# Minibinder variants against a Rhodospirillales polyketide cyclase

The target is a polyketide cyclase from Rhodospirillales, or possibly one domain of it. Its site lies mostly on β-strands and mixes charged, polar and aromatic side chains.

Target sequence: MLSTGSPNTAGSGSKASIGWKPIWTKFKTRTPAMTVIETTPPENILELKRVFAAPKPLLFKVWTQPEHMVRWWGCADATNNEIQSDLRPGGAFSVRMELADGTVHRIWGEYRETDEPNRLVFTWSWAGETGFDGGDTLVTVTFEEVSGGTEVILRHENFTKVEDRDSHGEGWGASLDRLVGFLADL

Starting minibinder, 68 residues: QRLRDRLVALVGGKEIELEQNEAFFDEILAMDAASFRERFGLSAATYSDDDVEFYLKIAQRVVDRERQ

The predicted pose of the binder on its target:
Amino acid sequence: MLSTGSPNTAGSGSKASIGWKPIWTKFKTRTPAMTVIETTPPENILELKRVFAAPKPLLFKVWTQPEHMVRWWGCADATNNEIQSDLRPGGAFSVRMELADGTVHRIWGEYRETDEPNRLVFTWSWAGETGFDGGDTLVTVTFEEVSGGTEVILRHENFTKVEDRDSHGEGWGASLDRLVGFLADL
Amino acid sequence: QRLRDRLVALVGGKEIELEQNEAFFDEILAMDAASFRERFGLSAATYSDDDVEFYLKIAQRVVDRERQ
């Protein structure tokens, strides 16, 4: 997500723009095979895959320990990240991310599965016009050993608006880019 | 770190003994933002009413879950 859209314009006052911008242009579309099983993700689902040159236990650790999470979650202009996490099924987590321009993002959720070091499932809700009290979206992160490291697959589903999905795709993508650098510096 | 410790106690729930903490949570969840900040020594310049509302909603969900 994020604030990437405002820098060179002073007039981004309606960033009700909570830093959300669709970056849909890269998502690969399927040729409609008229008869077959759908191969294109539904519009309410986001899926990202990345291979990291790190073992599964380390990736699970940096994904779940708040002292690590604060270093790679979010965008580069975050000035204060506060993360709380009770890592167990039913445990709550929360994220408060303050950006340099004073914008504050607030996210919370509950863990549904914590299968170390293979898999995390948690709900994901954010402050805004929609969905906050519902805790409606669901994130699944899987970690699988592959040649050259660990493949992380992040699936985020139950979005009610395509622009929210697209904005989260941008935000998760930026976070995964930062994770590459964070892992290299450990 | 003080805020982190308070948030862990308020939202994490794993250190709660039910009988000792139910009255505490009922009191906390009834507070308005100014009372919450005063109770926990929080600056309004750093923690807005939206921040307090955010933390209270998380605490409410944790309490509701533990009472089930």
């Amino acid at each position: 997500m994020l604030s990437t859209g405002s820098p060179n314009t002073a007039g981004s006052g309606s960033k009700a723009s909570i830093g959300w911008k669709p970056i849909w242009t890269k998502f690969k579309t399927r040729t409609p095979a008229m008869t077959v099983i759908e191969t294109t993700p539904p519009e309410n689902i986001l899926e990202l895959k990345r291979v990291f040159a790190a073992p599964k236990p380390l990736l699970f650790k940096v994904w779940t320990q708040p002292e690590h999470m604060v270093r790679w979650w979010g965008c580069a202009d975050a000035t204060n990240n506060e993360i709380q996490s009770d890592l167990r099924p039913g445990g709550a987590f929360s994220v408060r991310m303050e950006l340099a321009d004073g914008t504050v993002h607030r996210i919370w959720g509950e863990y549904r599965e914590t299968d170390e070091p293979n898999r995390l499932v948690f709900t994901w809700s954010w402050a805004g016009e929609t969905g906050f009290d519902g805790g409606d979206t669901l994130v699944t992160v899987t970690f699988e050993e592959v040649s050259g490291g660990t493949e992380v697959i992040l699936r985020h589903e139950n979005f009610t608006k395509v622009e929210d999905r697209d904005s989260h795709g941008e935000g998760w993508g930026a976070s995964l880019d930062r994770l590459v650098g964070f892992l290299a510096d450990l | 770190q003080r805020l982190r410790d308070r948030l862990v106690a308020l939202v994490g729930g794993k250190e709660i003994e039910l009988e000792q903490n139910e009255a505490f949570f009922d009191e906390i969840l009834a507070m308005d933002a100014a009372s919450f900040r005063e109770r926990f020594g929080l600056s309004a310049a750093t923690y807005s009413d939206d921040d307090v509302e955010f933390y209270l909603k998380i605490a409410q969900r944790v309490v509701d879950r533990e009472r089930q």

Every structure and every verdict on binding here is computed rather than measured.

At the start, the binder makes most of its contacts through helix 3. Its Asp51 pairs with target Arg96 and Arg106, while its Phe54 rests on a patch that includes target Trp108 and Phe132. Each variant is made from and compared with the reference, the best design so far.

## 1. p.Ala9Ile

What is modeled here is p.Ala9Ile, in binder strand 1, and it appears to enhance binding. Alanine has no steady target contact, whereas isoleucine grazes target Gln84. The pose shifts: binder Leu10 now lies against target Glu82 and Gln84, with a backbone hydrogen bond to the latter. Binder Thr46 and Tyr47 lose their hydrogen bonds to the target, and binder Ile58 leaves target Trp108.

Because β-branched residues favor strands, isoleucine may help mainly by steadying strand 1. This variant becomes the reference.

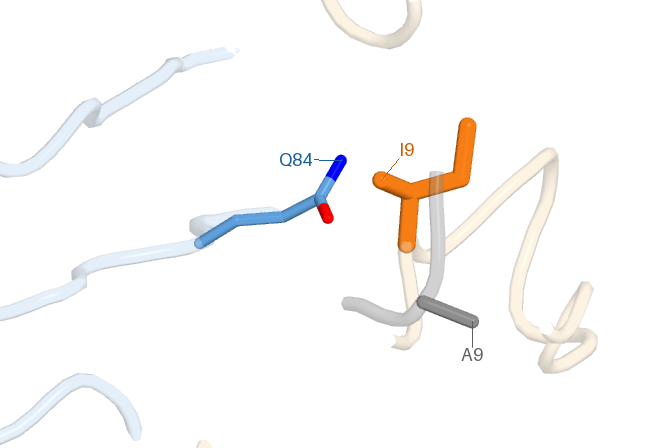
The p.Ala9Ile change beside target Gln84, with the old side chain gray, the new one orange and the target blue. Here and below, any dashes link polar atoms that lie close in one sampled model; a bond that most other predictions lack is treated as absent in the text.

## 2. p.Ile9Arg

The takeaway for p.Ile9Arg is that predicted binding deteriorates sharply. Isoleucine only brushes target Gln84, yet with arginine the binder cannot be placed reliably. A long, charged side chain may give strand 1 less support than a compact hydrophobic one. Ile9 stays.

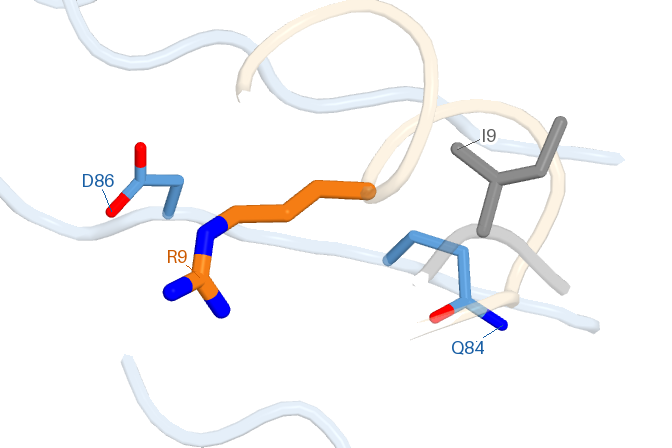
The p.Ile9Arg change, with target Gln84 and Asp86.

## 3. p.Asp51Trp

By the model's reckoning, the p.Asp51Trp variant is a far weaker binder than the reference. Asp51, in helix 3, forms salt bridges with target Arg96 and Arg106, while the variant has no dependable pose. Tryptophan removes the negative charge and adds bulk, and either could be responsible. Asp51 is retained.

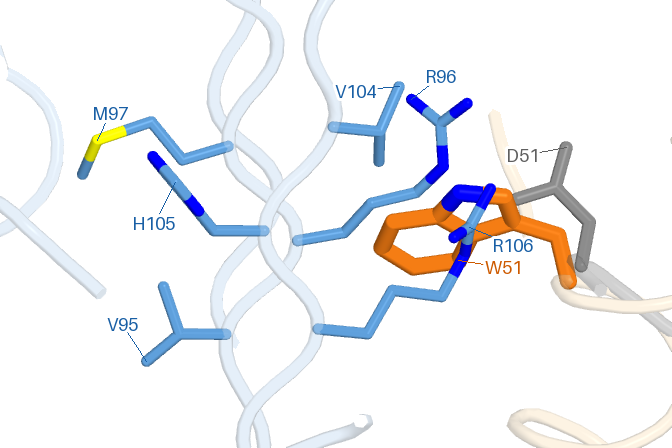
The p.Asp51Trp variant laid onto the reference pose, with target residues including Arg96 and Arg106.

## 4. p.Tyr47His

With p.Tyr47His installed, the design is expected to bind about as well as the reference. Neither side chain at this loop position contacts the target steadily, which probably explains the tolerance. Elsewhere, binder Glu53 gains packing against target Phe132, and binder Tyr55 loses its packing against target Glu82. The reference keeps Tyr47.

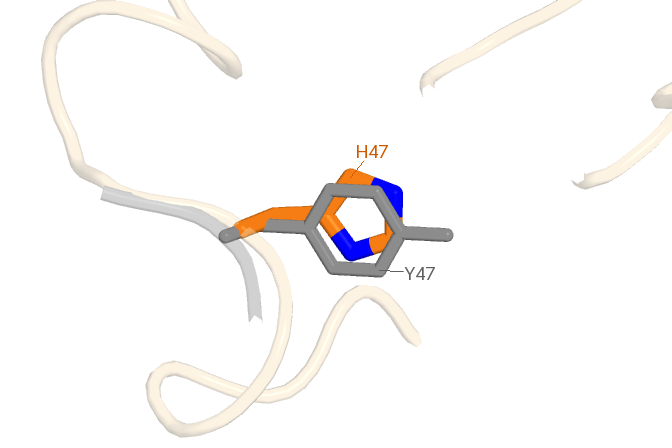
The p.Tyr47His change, with no target residue near enough to draw.

## 5. p.Val11Lys

When p.Val11Lys is modeled, it appears to impair binding severely. Val11, in strand 1, lightly touches target Glu82, but lysine finds no steady partner despite its complementary charge. The pose shifts, breaking the backbone hydrogen bonds from binder Leu10 to target Gln84 and from binder Gly13 to target Glu82. Binder Arg4 and Val8 gain contacts, but binder Asp5 ends up near the like-charged target Glu110.

Valine's role may be to hold the strand in shape, and it stays.

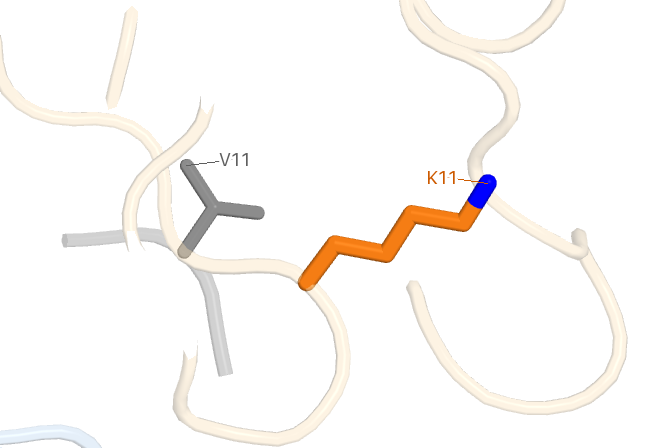
The p.Val11Lys change, with the old binder laid onto the new pose and no target residue close enough to show.

## 6. p.Phe54Val

For p.Phe54Val, the prediction is that binding deteriorates greatly. From helix 3, Phe54 nestles against target Ser94, Arg96, Arg106 and Trp108. With valine, no convincing complex emerges. Valine is hydrophobic but presumably too short to cover the surface that the ring spans. Phe54 is kept.

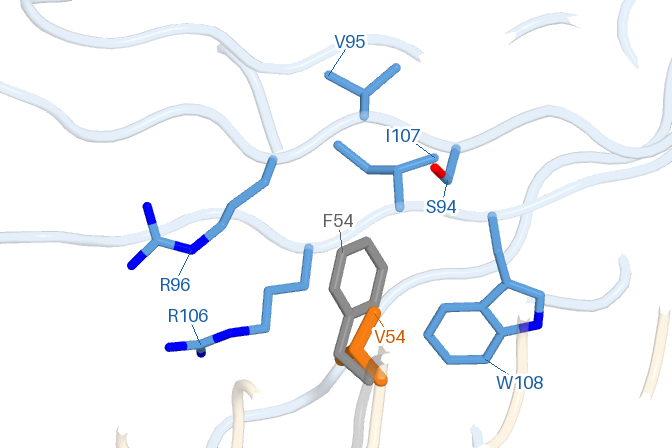
The p.Phe54Val variant laid onto the reference pose, near target Ser94, Arg96, Arg106 and Trp108.

## 7. p.Phe54Asp

The model rates the p.Phe54Asp variant a much weaker binder than the reference. The ring's packing again gives way to an uncertain pose. Although target Arg96 and Arg106 are close, a small carboxylate seems no substitute for a ring that can lie along arginine and tryptophan side chains. Burying a charge is also costly. The change is dropped.

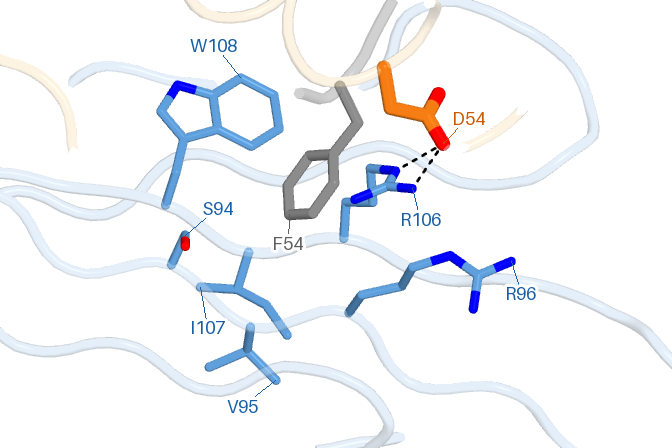
The p.Phe54Asp change, near target Ser94, Arg96, Arg106 and Trp108.

## 8. p.Leu10Ala

With p.Leu10Ala in strand 1, the design is predicted to be a roughly equivalent binder. Alanine still rests against target Gln84, but lacks leucine's backbone hydrogen bond to that residue and its packing against target Glu82. Binder Gly12 and Tyr55 also lose contacts with Glu82, while binder Tyr47 engages it and binder Asp51 packs against target Arg96. These exchanges may offset one another. Leu10 remains in the reference.

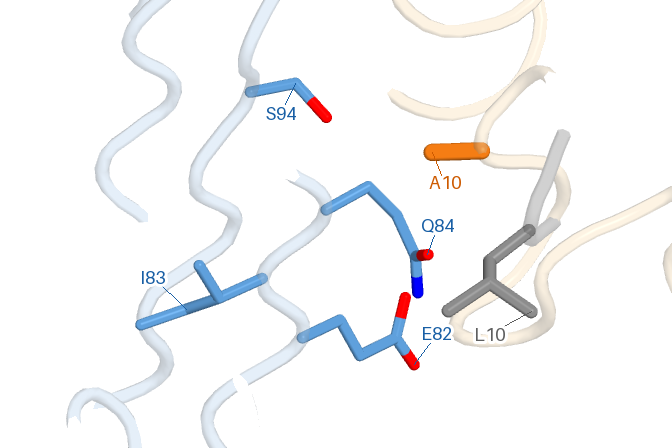
The p.Leu10Ala change, with target Glu82, Ile83, Gln84 and Ser94.

## 9. p.Arg65Ala

The change modeled here is p.Arg65Ala, in helix 3, and it appears to strengthen binding. Arg65 hydrogen-bonds to the backbone of target Pro89 and Gly90, but also presses against target Arg88, another positive charge. Alanine only skims Arg88 and Gly90. Binder Arg4 gains a salt bridge with target Asp86, although it too comes near Arg88.

Relief of repulsion or crowding, together with the new salt bridge, plausibly outweighs the lost hydrogen bonds. The reference now carries Ile9 and Ala65.

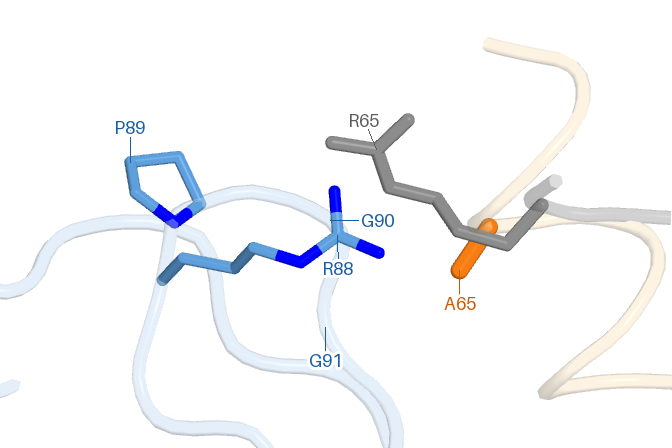
The p.Arg65Ala change, with target Arg88, Pro89, Gly90 and Gly91.

## 10. p.Ile9Arg

The upshot of p.Ile9Arg, now alongside Ala65, is that computed binding falls steeply. Isoleucine's light touch on target Gln84 is again replaced by an unresolved pose. The result agrees with variant 2, suggesting that the problem does not depend on position 65. The reference is unchanged.

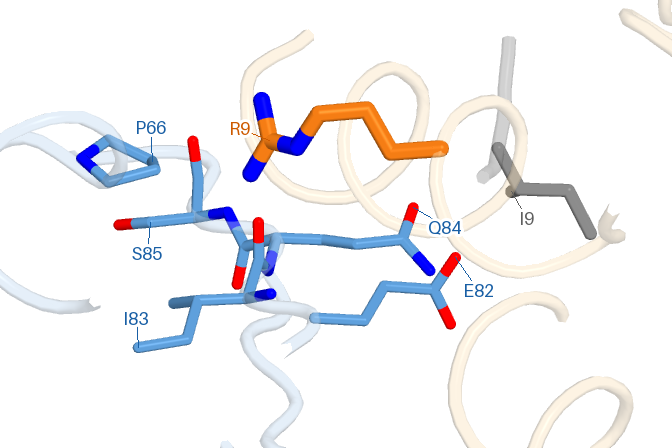
The p.Ile9Arg variant laid onto the reference pose, with target residues including Glu82, Ile83 and Gln84.

## 11. p.Phe54Arg

By the model's estimate, the p.Phe54Arg variant binds far more weakly than the reference. Phe54 now contacts target Phe132 as well as Ser94, Arg96, Arg106 and Trp108, whereas the variant has no trustworthy placement. Arginine probably both forfeits the ring's fit and repels the target's arginines. Phe54 stays.

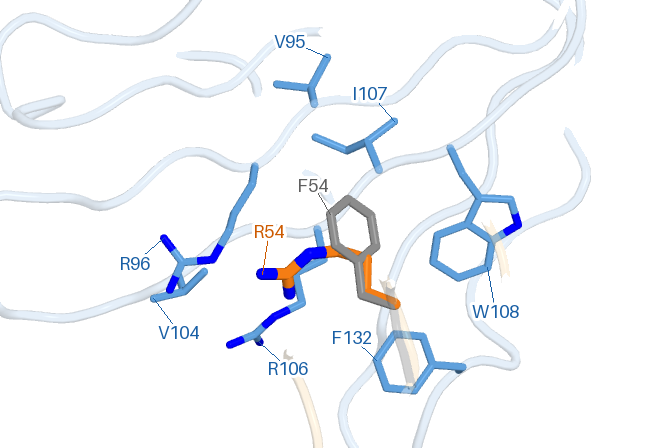
The p.Phe54Arg variant laid onto the reference pose, near target Arg96, Arg106, Trp108 and Phe132.

## 12. p.Asp51Gln

With p.Asp51Gln installed, the design is expected to be a greatly inferior binder. Aspartate bridges target Arg96 and Arg106, but glutamine yields no reliable complex. Glutamine is polar and much less bulky than tryptophan, so lost charge is the simplest explanation covering both variants. Asp51 is kept.

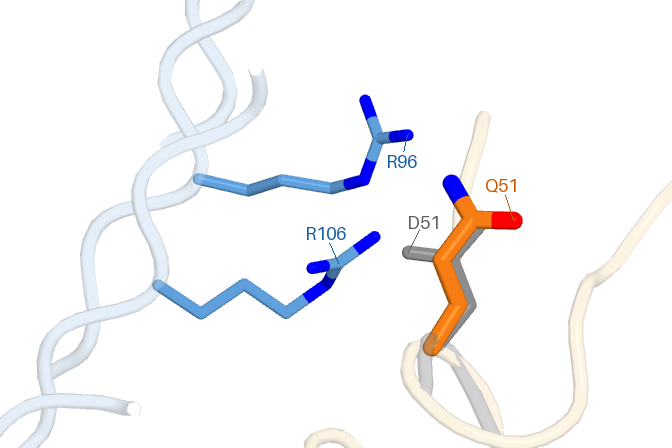
The p.Asp51Gln variant laid onto the reference pose, with target Arg96 and Arg106.

## 13. p.Val11Arg

Modeling p.Val11Arg suggests that it badly impairs binding. Valine grazes target Glu82, and with arginine the pose is uncertain. As with lysine, a nearby acid does not seem enough to make a long, positive side chain suit this strand. Val11 is retained.

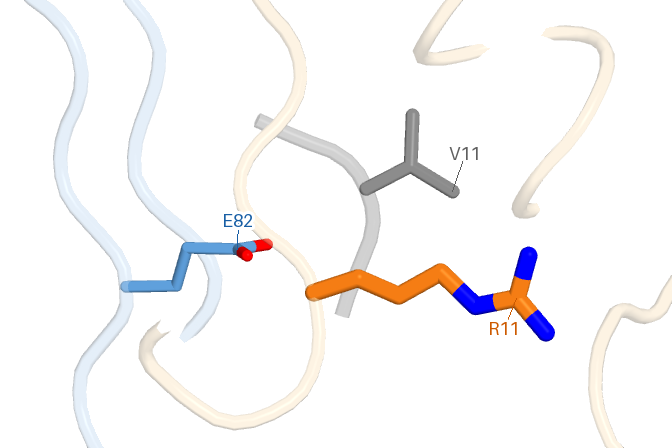
The p.Val11Arg variant laid onto the reference pose, with target Glu82.

## 14. p.Val11Tyr

The takeaway for p.Val11Tyr is that predicted binding deteriorates, though less than with lysine or arginine. Like valine, tyrosine just reaches target Glu82. Binder Leu10 and Tyr55, however, stop packing against that residue, while binder Phe54 gains contact with target Ile107. The larger ring may disturb the fit around Glu82. The change is not carried forward.

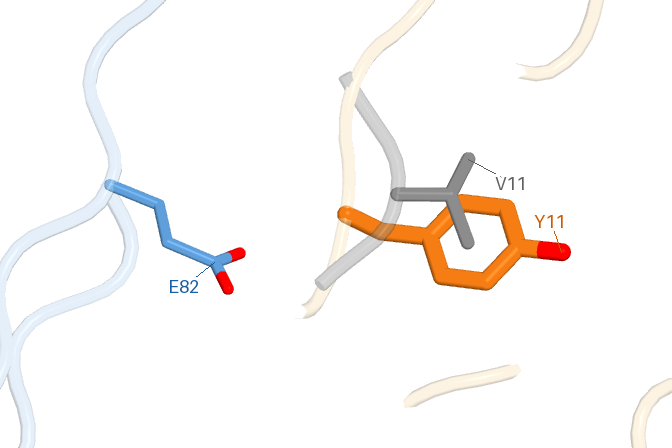
The p.Val11Tyr change, with target Glu82.

## 15. p.Leu10Gln

By the model's reckoning, the p.Leu10Gln variant is about as good a binder as the reference. Glutamine preserves the packing and backbone hydrogen bond with target Gln84. Target Glu82 loses its contact with this position and its backbone hydrogen bond from binder Gly13. Taken with the alanine result, this suggests that leucine's side chain is dispensable, although the reference keeps it.

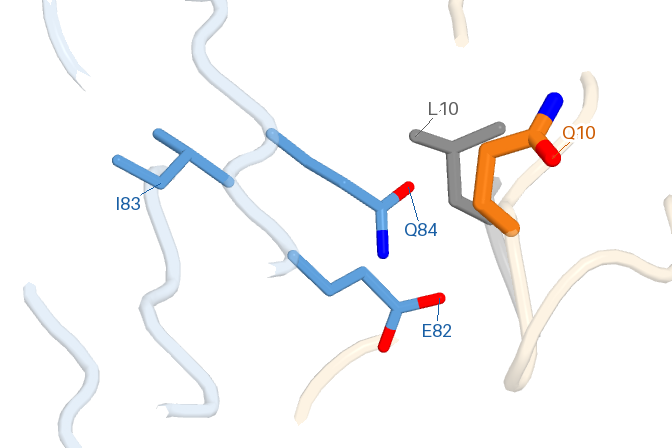
The p.Leu10Gln change, with target Glu82, Ile83 and Gln84.

## 16. p.Tyr55Asp

With p.Tyr55Asp in helix 3, the design is predicted to be a far poorer binder. Tyr55 lies against target Glu82 and hydrogen-bonds to it, while the variant cannot be placed with confidence. Aspartate lacks tyrosine's reach and hydroxyl donor, and its charge may repel Glu82. Tyr55 stays.

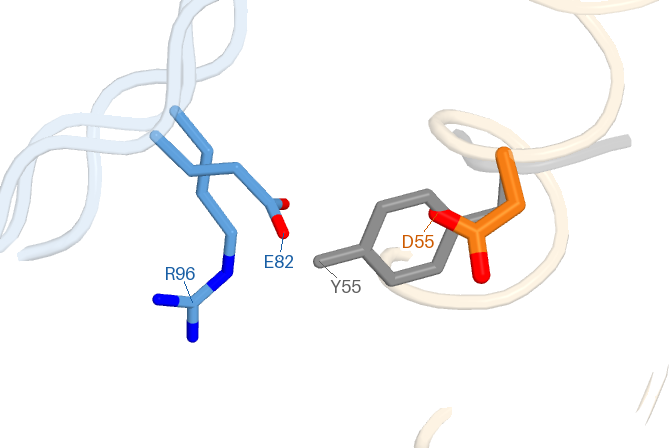
The p.Tyr55Asp variant laid onto the reference pose, with target Glu82 and Arg96.

## 17. p.Arg61Leu

What is modeled in this case is p.Arg61Leu, in helix 3, and it appears to enhance binding. Both side chains rest against target Trp108, so the contacts alone do not explain the gain. Leucine may cover the indole ring with less flexibility and without partly burying a charge. This variant becomes the reference.

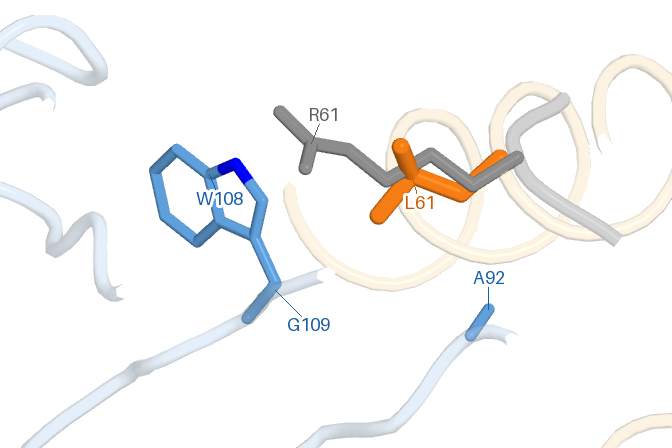
The p.Arg61Leu change, with target Ala92, Trp108 and Gly109.

## The resulting design

The best design combines p.Ala9Ile, p.Arg61Leu and p.Arg65Ala, and is predicted to bind far better than the start.

Final sequence: QRLRDRLVILVGGKEIELEQNEAFFDEILAMDAASFRERFGLSAATYSDDDVEFYLKIAQLVVDAERQ

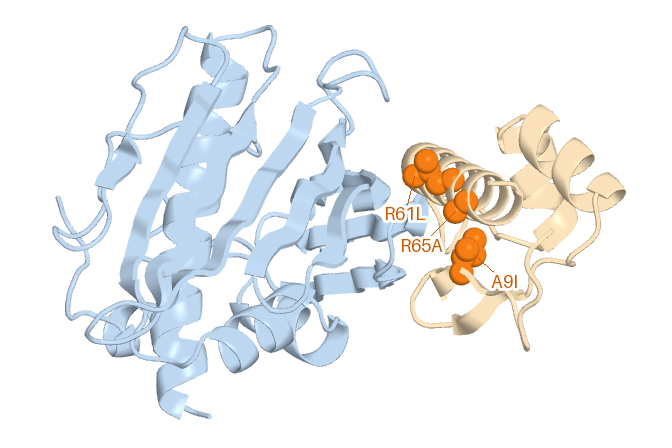
The whole final complex, with the target pale blue, the binder pale orange and the side chains that differ from the start as orange spheres.

## What this target wants from a binder

The predictions favor an interface anchored by helix 3. Binder Asp51 supplies a negative charge for target Arg96 and Arg106, binder Phe54 lays an aromatic ring against those arginines and target Trp108, and binder Tyr55 reaches target Glu82. Every replacement tried at these positions greatly weakens predicted binding. Farther along the helix, leucine is preferred to arginine at position 61, against target Trp108, and alanine to arginine at position 65, beside target Arg88.

Strand 1 and the following loop add backbone hydrogen bonds to target Glu82 and Gln84. Here the predictions favor β-branched hydrophobic residues, binder Ile9 and Val11, even though their direct contacts are slight. Binder positions 10 and 47 tolerate the changes tried.

In the binder, the predictions argue against positive charge at position 9 or 11, a bulky ring at 11, a neutral residue at 51, a small or charged residue at 54, and aspartate at 55.